Engineer: The target is uncharacterized protein L479 from Acanthamoeba polyphaga mimivirus.

Target sequence: MTDFTNSEKATNYQAVGEFNRTFGHPANTVFQHKIFDENPQTVKLRLDLIKEEVGELVDAVNENNLKEILDACGDILYVVYGMGQVFGINLDHKGPLESIEKPGYPKFSRNYSVNKNVFTESYQDVKKLVDKISDTYNCLDLSVAEKNIGDVSYHLYTILTFVYELSDLVGFDLDEVFDRVHRSNMSKLCLNEQEAVETIEHYKTLPGFESVIVKYRLAVDNKRYVIYNAESGKILKSKYFKLPNFSDLLE

Starting minibinder: VTLKDHPRFLLDLSVEEYRDFLVLRHRFSKAQARGEKVFIPPEITEAVLDAFLAYAAVFYGIPYKR

Predicted starting complex, target first:
Amino acid sequence: MTDFTNSEKATNYQAVGEFNRTFGHPANTVFQHKIFDENPQTVKLRLDLIKEEVGELVDAVNENNLKEILDACGDILYVVYGMGQVFGINLDHKGPLESIEKPGYPKFSRNYSVNKNVFTESYQDVKKLVDKISDTYNCLDLSVAEKNIGDVSYHLYTILTFVYELSDLVGFDLDEVFDRVHRSNMSKLCLNEQEAVETIEHYKTLPGFESVIVKYRLAVDNKRYVIYNAESGKILKSKYFKLPNFSDLLE
Amino acid sequence: VTLKDHPRFLLDLSVEEYRDFLVLRHRFSKAQARGEKVFIPPEITEAVLDAFLAYAAVFYGIPYKR
């Protein structure tokens, strides 16, 4: 053990920065005050991503679908951190948050075993918290419309806090869920040109993609390959893409 | 009240109280940008007022008296 090492695992926010840089998305370190006027399509995209994932959390809770709750929580963190990276809003909050845990938001005191009895007995508390998350998204939307980056920062931070509180209430390790979501998102990349070629051939046989022109390009790291729709520029998945698996967390 | 603790105080609010807090916070943010005073509605609960005072203290450094 090294007594003076600052060798640290990347924070969850930094992990999303890695994803953004690798795929060629913005990862800014300074508030992008002008983004609302200069890149309104990017702003709308980022807001729509959060809306979608919050909506999926609401649906998962209404359906009492524990697997989808874990997935939605991990995805909300990912897209919230993604908006932070694009806007140059540092969601690591190095002050008080640094004093607790290294990978992202601090864990609250709890066990990591999902207790299905606690979830079913606390369902109204879960719904109340999810309602607050949804209300906070509505205020985020309003803050974007008003081009107020400080209020955007506050609401993004509040959503993160509430999702971590939700994970404590339900009884699962949100940092582990996030890590699996991150590994899944990074598996969208092809590791080499051979995988990219195989992926393009795979898309030729995939229903619904017969008329889609699929291409690949070298990722920013000059090592891995990004698959994309040549007409739209939309990022597509490697043939070797892996969905996150939470089955062991649900036992 | 610290930055780390502030959003956790919001967990104790009812959903209706949280909505009242969000409205008050929004009005405060706009008033601050304009150099104007914000009016505290007399019908809000003490919990909402406490949450708002904590918010103003943490994020603006403004001592606030009830």

All structures and binding changes here come from a prediction model and its interface score, not from laboratory measurement.

What does Leu11Asn do in the binder's first helix?

Analyst: It is predicted to boost binding. Leu11 lies against the target's Phe162 and Glu165, with a backbone hydrogen bond to Lys132. Asn keeps that bond and gives up Phe162, but adds a hydrogen bond to Glu165. A polar amide may suit that acidic neighbor better than leucine does. This mutant becomes the current lead.

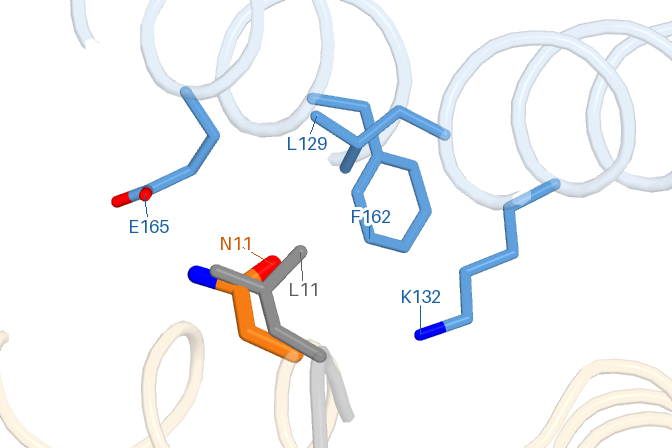
Leu11Asn near the target's Lys132, Phe162 and Glu165, with the old side chain gray, the new one orange and target residues blue. The close-ups each come from a single predicted structure, whose polar contacts are dashed; the description keeps to bonds found in a majority of the models.

Engineer: And Arg25Leu, in the second helix?

Analyst: Predicted binding is much weaker. Arg25 forms a salt bridge with the target's Asp151, hydrogen-bonds to His155 and rests against Tyr154. Leucine's side chain can make neither polar link, which may be why the model finds no reliable placement for this mutant.

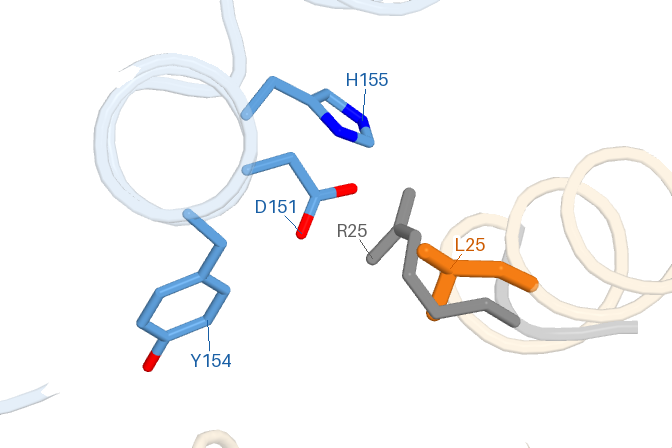
Arg25Leu with the target's Asp151, Tyr154 and His155.

Engineer: What about Arg19Tyr, earlier in that helix?

Analyst: It is predicted to bind far worse. Arg19 lies along the target's Asp135 and pairs with its negative charge. Tyrosine is neutral and cannot replace that salt bridge, a likely cause, though the mutant's binding geometry is too uncertain to inspect.

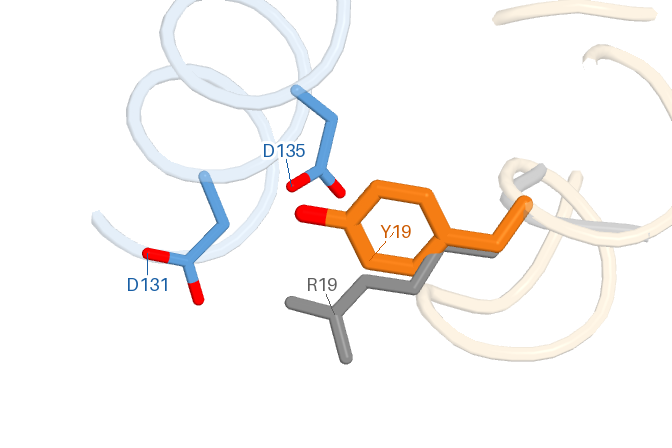
Arg19Tyr laid onto the earlier design's pose, beside the target's Asp131 and Asp135.

Engineer: How does Leu13Lys fare, in the loop between those helices?

Analyst: It is far inferior to the current lead by the score. Either residue makes a backbone hydrogen bond to the target's Lys132. Elsewhere, the binder's Leu3 loses touch with the target's Gly95 and Pro96, while its Ser29 gains a hydrogen bond to Asn148. These shifts don't readily explain so large a drop.

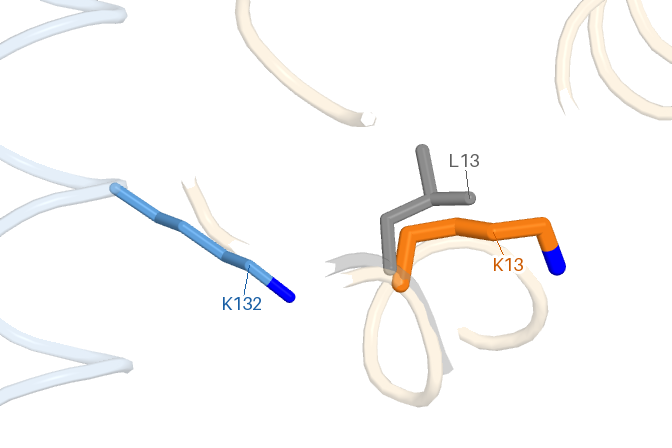
Leu13Lys next to the target's Lys132.

Engineer: What happens with Leu22Pro, midway along the second helix?

Analyst: That edit is predicted to diminish binding sharply. Leu22 sits against the target's Asp135 and Cys139, whereas the mutant has no dependable bound arrangement. Proline lacks the backbone NH a helix needs, so it may distort a stretch that carries much of the interface.

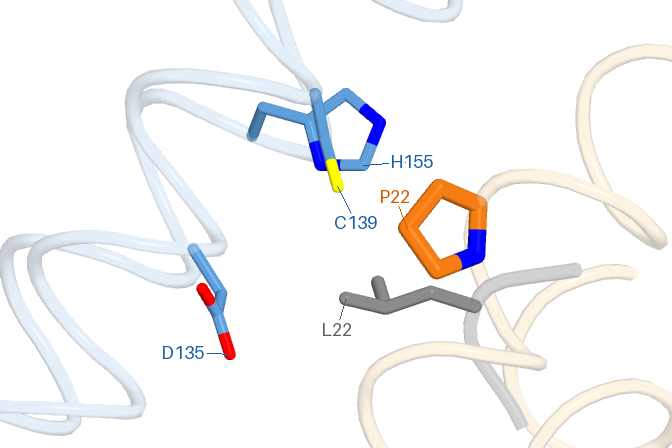
Leu22Pro with the target's Asp135, Cys139 and His155.

Engineer: Back at position 25, what does Arg25Gln give?

Analyst: This mutant is predicted to bind more tightly. Arginine's salt bridge goes, but glutamine hydrogen-bonds to the target's Asp151 and His155 and stays against Tyr154. The binder's Ser29 also gains a hydrogen bond to Asn148, while its Leu3 leaves Gly95. Taken with the leucine result, this suggests the site needs hydrogen bonding more than positive charge. The current lead now carries Leu11Asn and Arg25Gln.

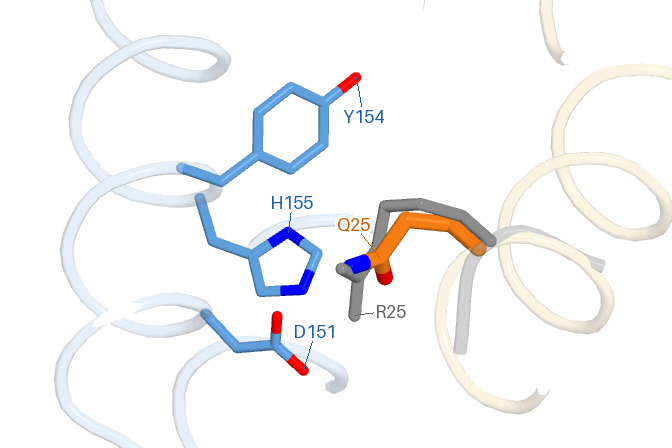
Arg25Gln among the target's Asp151, Tyr154 and His155.

Engineer: And Leu22Tyr on that background?

Analyst: It is predicted to bind much more weakly, and the model cannot place it with confidence. Tyrosine suits a helix better than proline does, but its ring may be too bulky for the space leucine fills beside the target's Asp135 and Cys139.

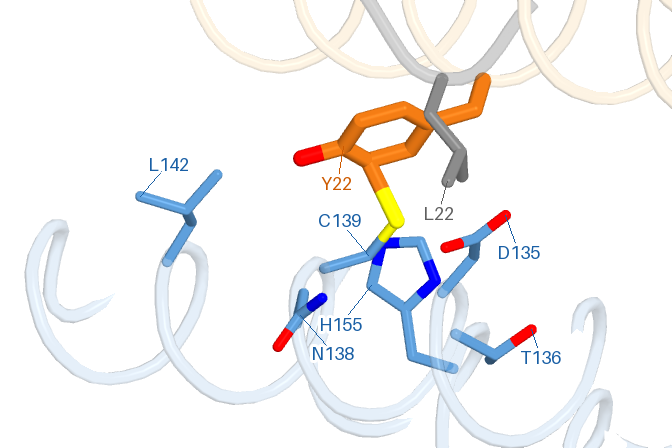
Leu22Tyr near the target's Asp135, Cys139, Leu142 and His155.

Engineer: What about its neighbor, with Phe21Met?

Analyst: Predicted binding is far weaker here too. Phe21 rests on the target's Tyr154, and the mutant yields no trustworthy complex. Methionine is still hydrophobic, but its flexible chain probably cannot substitute for a flat, rigid ring against that tyrosine.

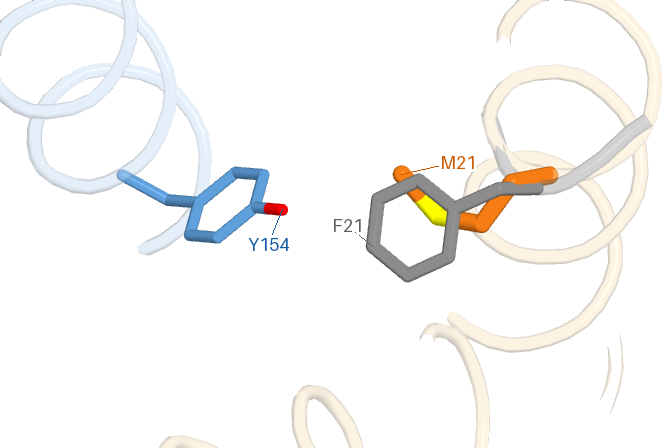
Phe21Met beside the target's Tyr154.

Engineer: How does Pro7Asp do, in the first helix?

Analyst: It is superior by the score. In the current lead, Pro7 touches only the target's Thr161. Aspartate keeps that contact, reaches Tyr157 and hydrogen-bonds to it, plausibly because a carboxylate is a good partner for a tyrosine hydroxyl. The binder's Asn11 loses its hydrogen bond to Glu165, so that bond appears dispensable. Pro7Asp joins the current lead.

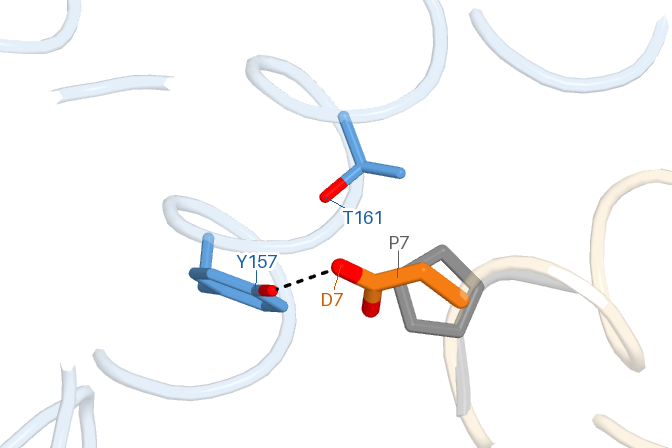
Pro7Asp with the target's Tyr157 and Thr161.

Engineer: And Leu10Val, a turn further along?

Analyst: Predicted binding is about the same. Like leucine, valine touches the target's Phe162 and makes a backbone hydrogen bond to Lys132. The smaller hydrophobic side chain seems sufficient but offers no advantage, so Leu10 stays.

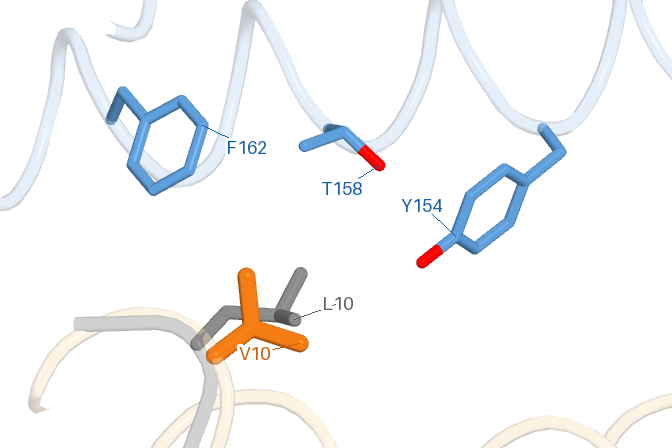
Leu10Val near the target's Tyr154, Thr158 and Phe162.

Engineer: What does Leu22Ile do?

Analyst: It is roughly level with the current lead by the score. Isoleucine keeps leucine's contact with the target's Cys139 but loses Asp135, while the binder's Asn11 picks up Phe162. Set beside proline and tyrosine, this suggests a need for a leucine-sized aliphatic residue that preserves the helix. Leu22 is retained.

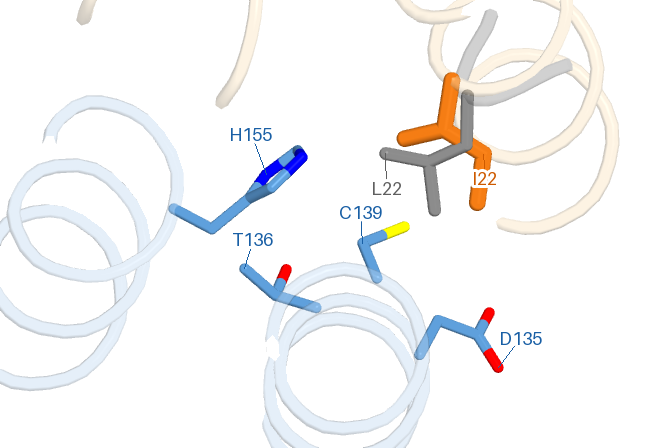
Leu22Ile with the target's Asp135, Thr136, Cys139 and His155.

Engineer: What about Tyr60Glu, in the third helix?

Analyst: It is predicted to bind far worse, with no convincing placement on the target. Tyr60 has no consistent contact with the target, so lost contacts don't explain this. The ring may support the binder's own fold in a way a charged glutamate cannot, but that is conjecture.

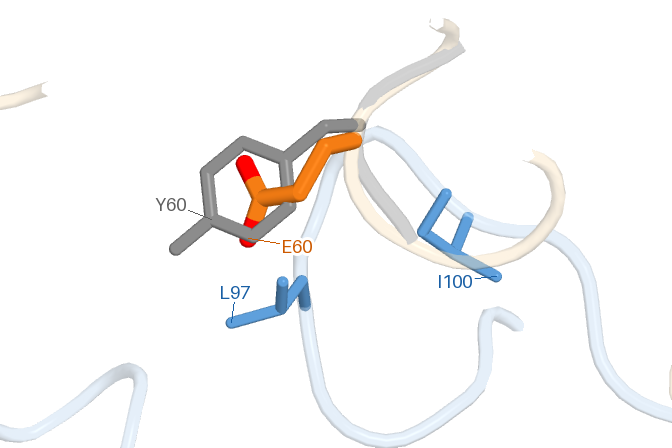
Tyr60Glu laid onto the earlier design's pose, near the target's Leu97 and Ile100.

Engineer: Near the binder's N-terminus, how does Leu3Phe fare?

Analyst: Predicted binding is essentially unchanged. Phenylalanine lies against the target's Tyr157 as leucine does, and the binder's Asn11 regains its hydrogen bond to Glu165. Neither the larger ring nor that bond brings an evident gain, so the edit is not kept.

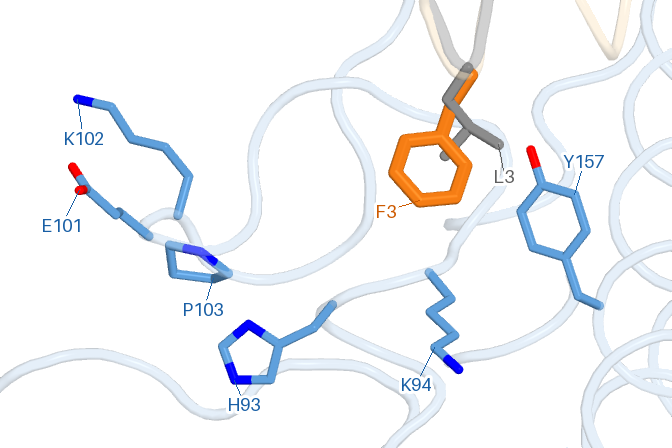
Leu3Phe with the target's Tyr157, Glu101 and neighboring residues.

Engineer: And Leu3His?

Analyst: It is predicted to bind about as well as the current lead. Histidine preserves the contact with the target's Tyr157, so a more polar ring seems acceptable too. Leu3 remains.

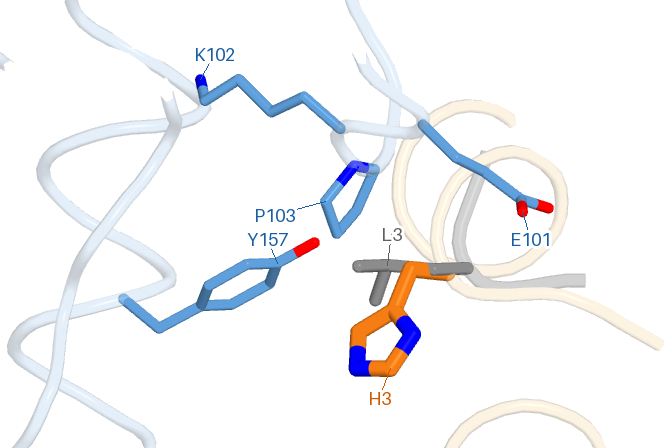
Leu3His near the target's Glu101, Lys102, Pro103 and Tyr157.

Engineer: What happens with Val15Glu, at the start of the second helix?

Analyst: That edit is predicted to diminish binding. Val15 sits against the target's Lys128 and Asp131. Glutamate touches both as well, but brings its negative charge close to Asp131. Repulsion probably outweighs any help from the lysine, and valine stays.

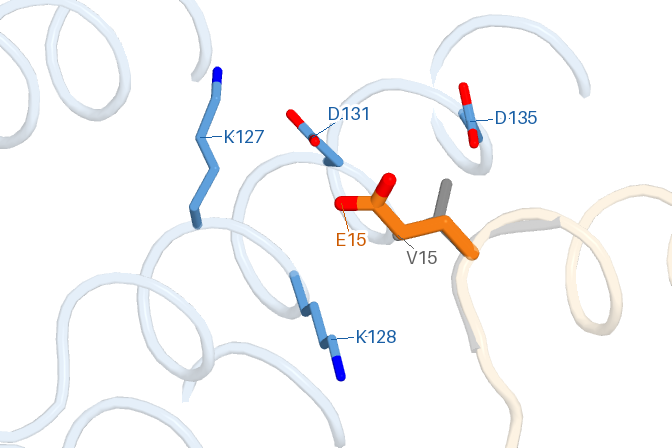
Val15Glu with the target's Lys127, Lys128, Asp131 and Asp135.

Engineer: What does Leu3Lys give?

Analyst: The score hardly moves. Lysine only grazes the target's Tyr157, where leucine makes fuller contact, which suggests this contact contributes little. The current lead stands.

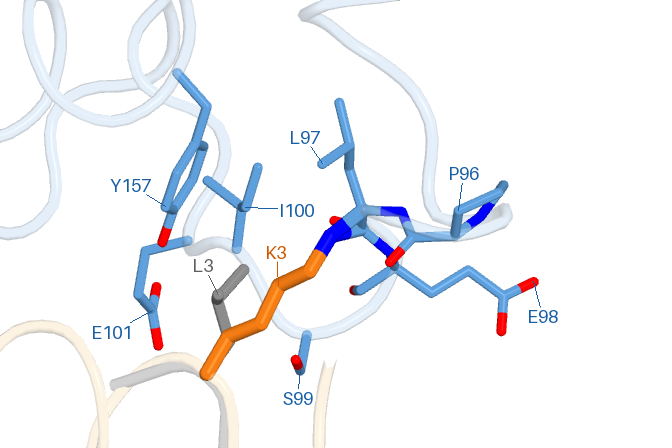
Leu3Lys near the target's Tyr157 and its stretch from Pro96 to Glu101.

Engineer: And Leu3Met?

Analyst: Predicted binding is again comparable, so the edit is not adopted. Methionine takes leucine's place against the target's Tyr157. With aromatic, polar, charged and flexible hydrophobic replacements all tolerated, position 3 looks permissive.

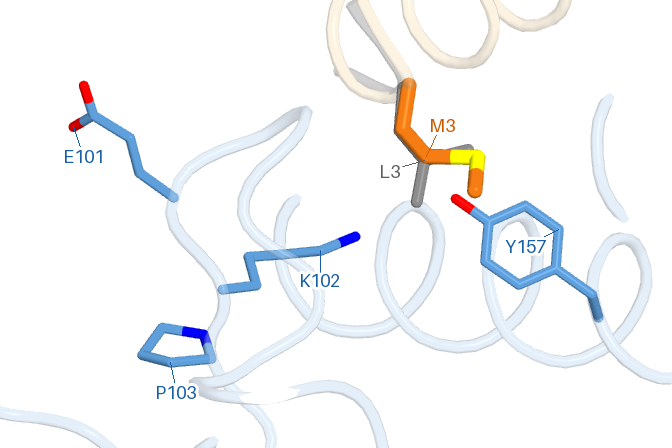
Leu3Met with the target's Glu101, Lys102, Pro103 and Tyr157.

Engineer: Which design comes out best overall?

Analyst: The one combining Pro7Asp, Leu11Asn and Arg25Gln. It is predicted to bind far better than the starting design, and its interface is modelled with confidence.

Final sequence: VTLKDHDRFLNDLSVEEYRDFLVLQHRFSKAQARGEKVFIPPEITEAVLDAFLAYAAVFYGIPYKR

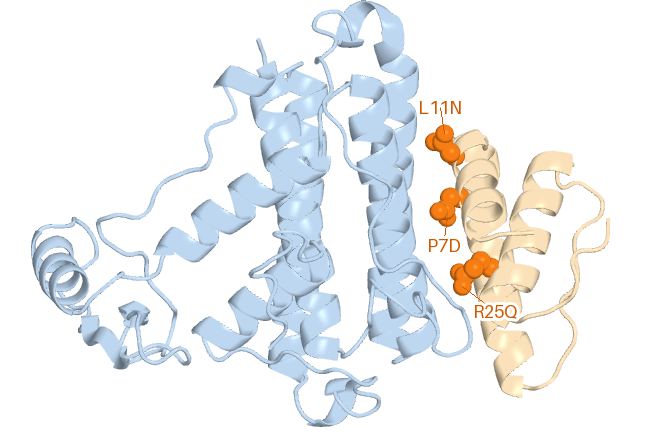
The whole final complex, with the target pale blue, the binder pale orange and the side chains that differ from the start as orange spheres.

Engineer: So what does this target want from a binder?

Analyst: The predictions favor a second helix that matches the target's charges and fits its surface closely. That means Arg19 opposite the target's Asp135, an aromatic Phe21 against Tyr154, leucine or isoleucine at 22 beside Cys139, and a hydrogen-bonding Gln25 for Asp151 and His155. The binder's Tyr18, His26, Ser29 and Lys30 add polar links, and its His6, Tyr55 and Phe59 also gather around the target's Tyr154, though no edit tests these.

In the first helix, the predictions favor Asp7 for the target's Tyr157, leucine or valine at 10 against Phe162, and a polar Asn11 beside Glu165. The backbone at binder positions 10, 11 and 13 holds the target's Lys132, while position 3 can vary widely.

They disfavor a negative charge at binder position 15, tyrosine at 19, methionine at 21, proline or a bulky ring at 22, and a nonpolar leucine at 25. They also favor keeping the binder's Leu13 and Tyr60, whose replacement is costly for reasons the contacts do not reveal.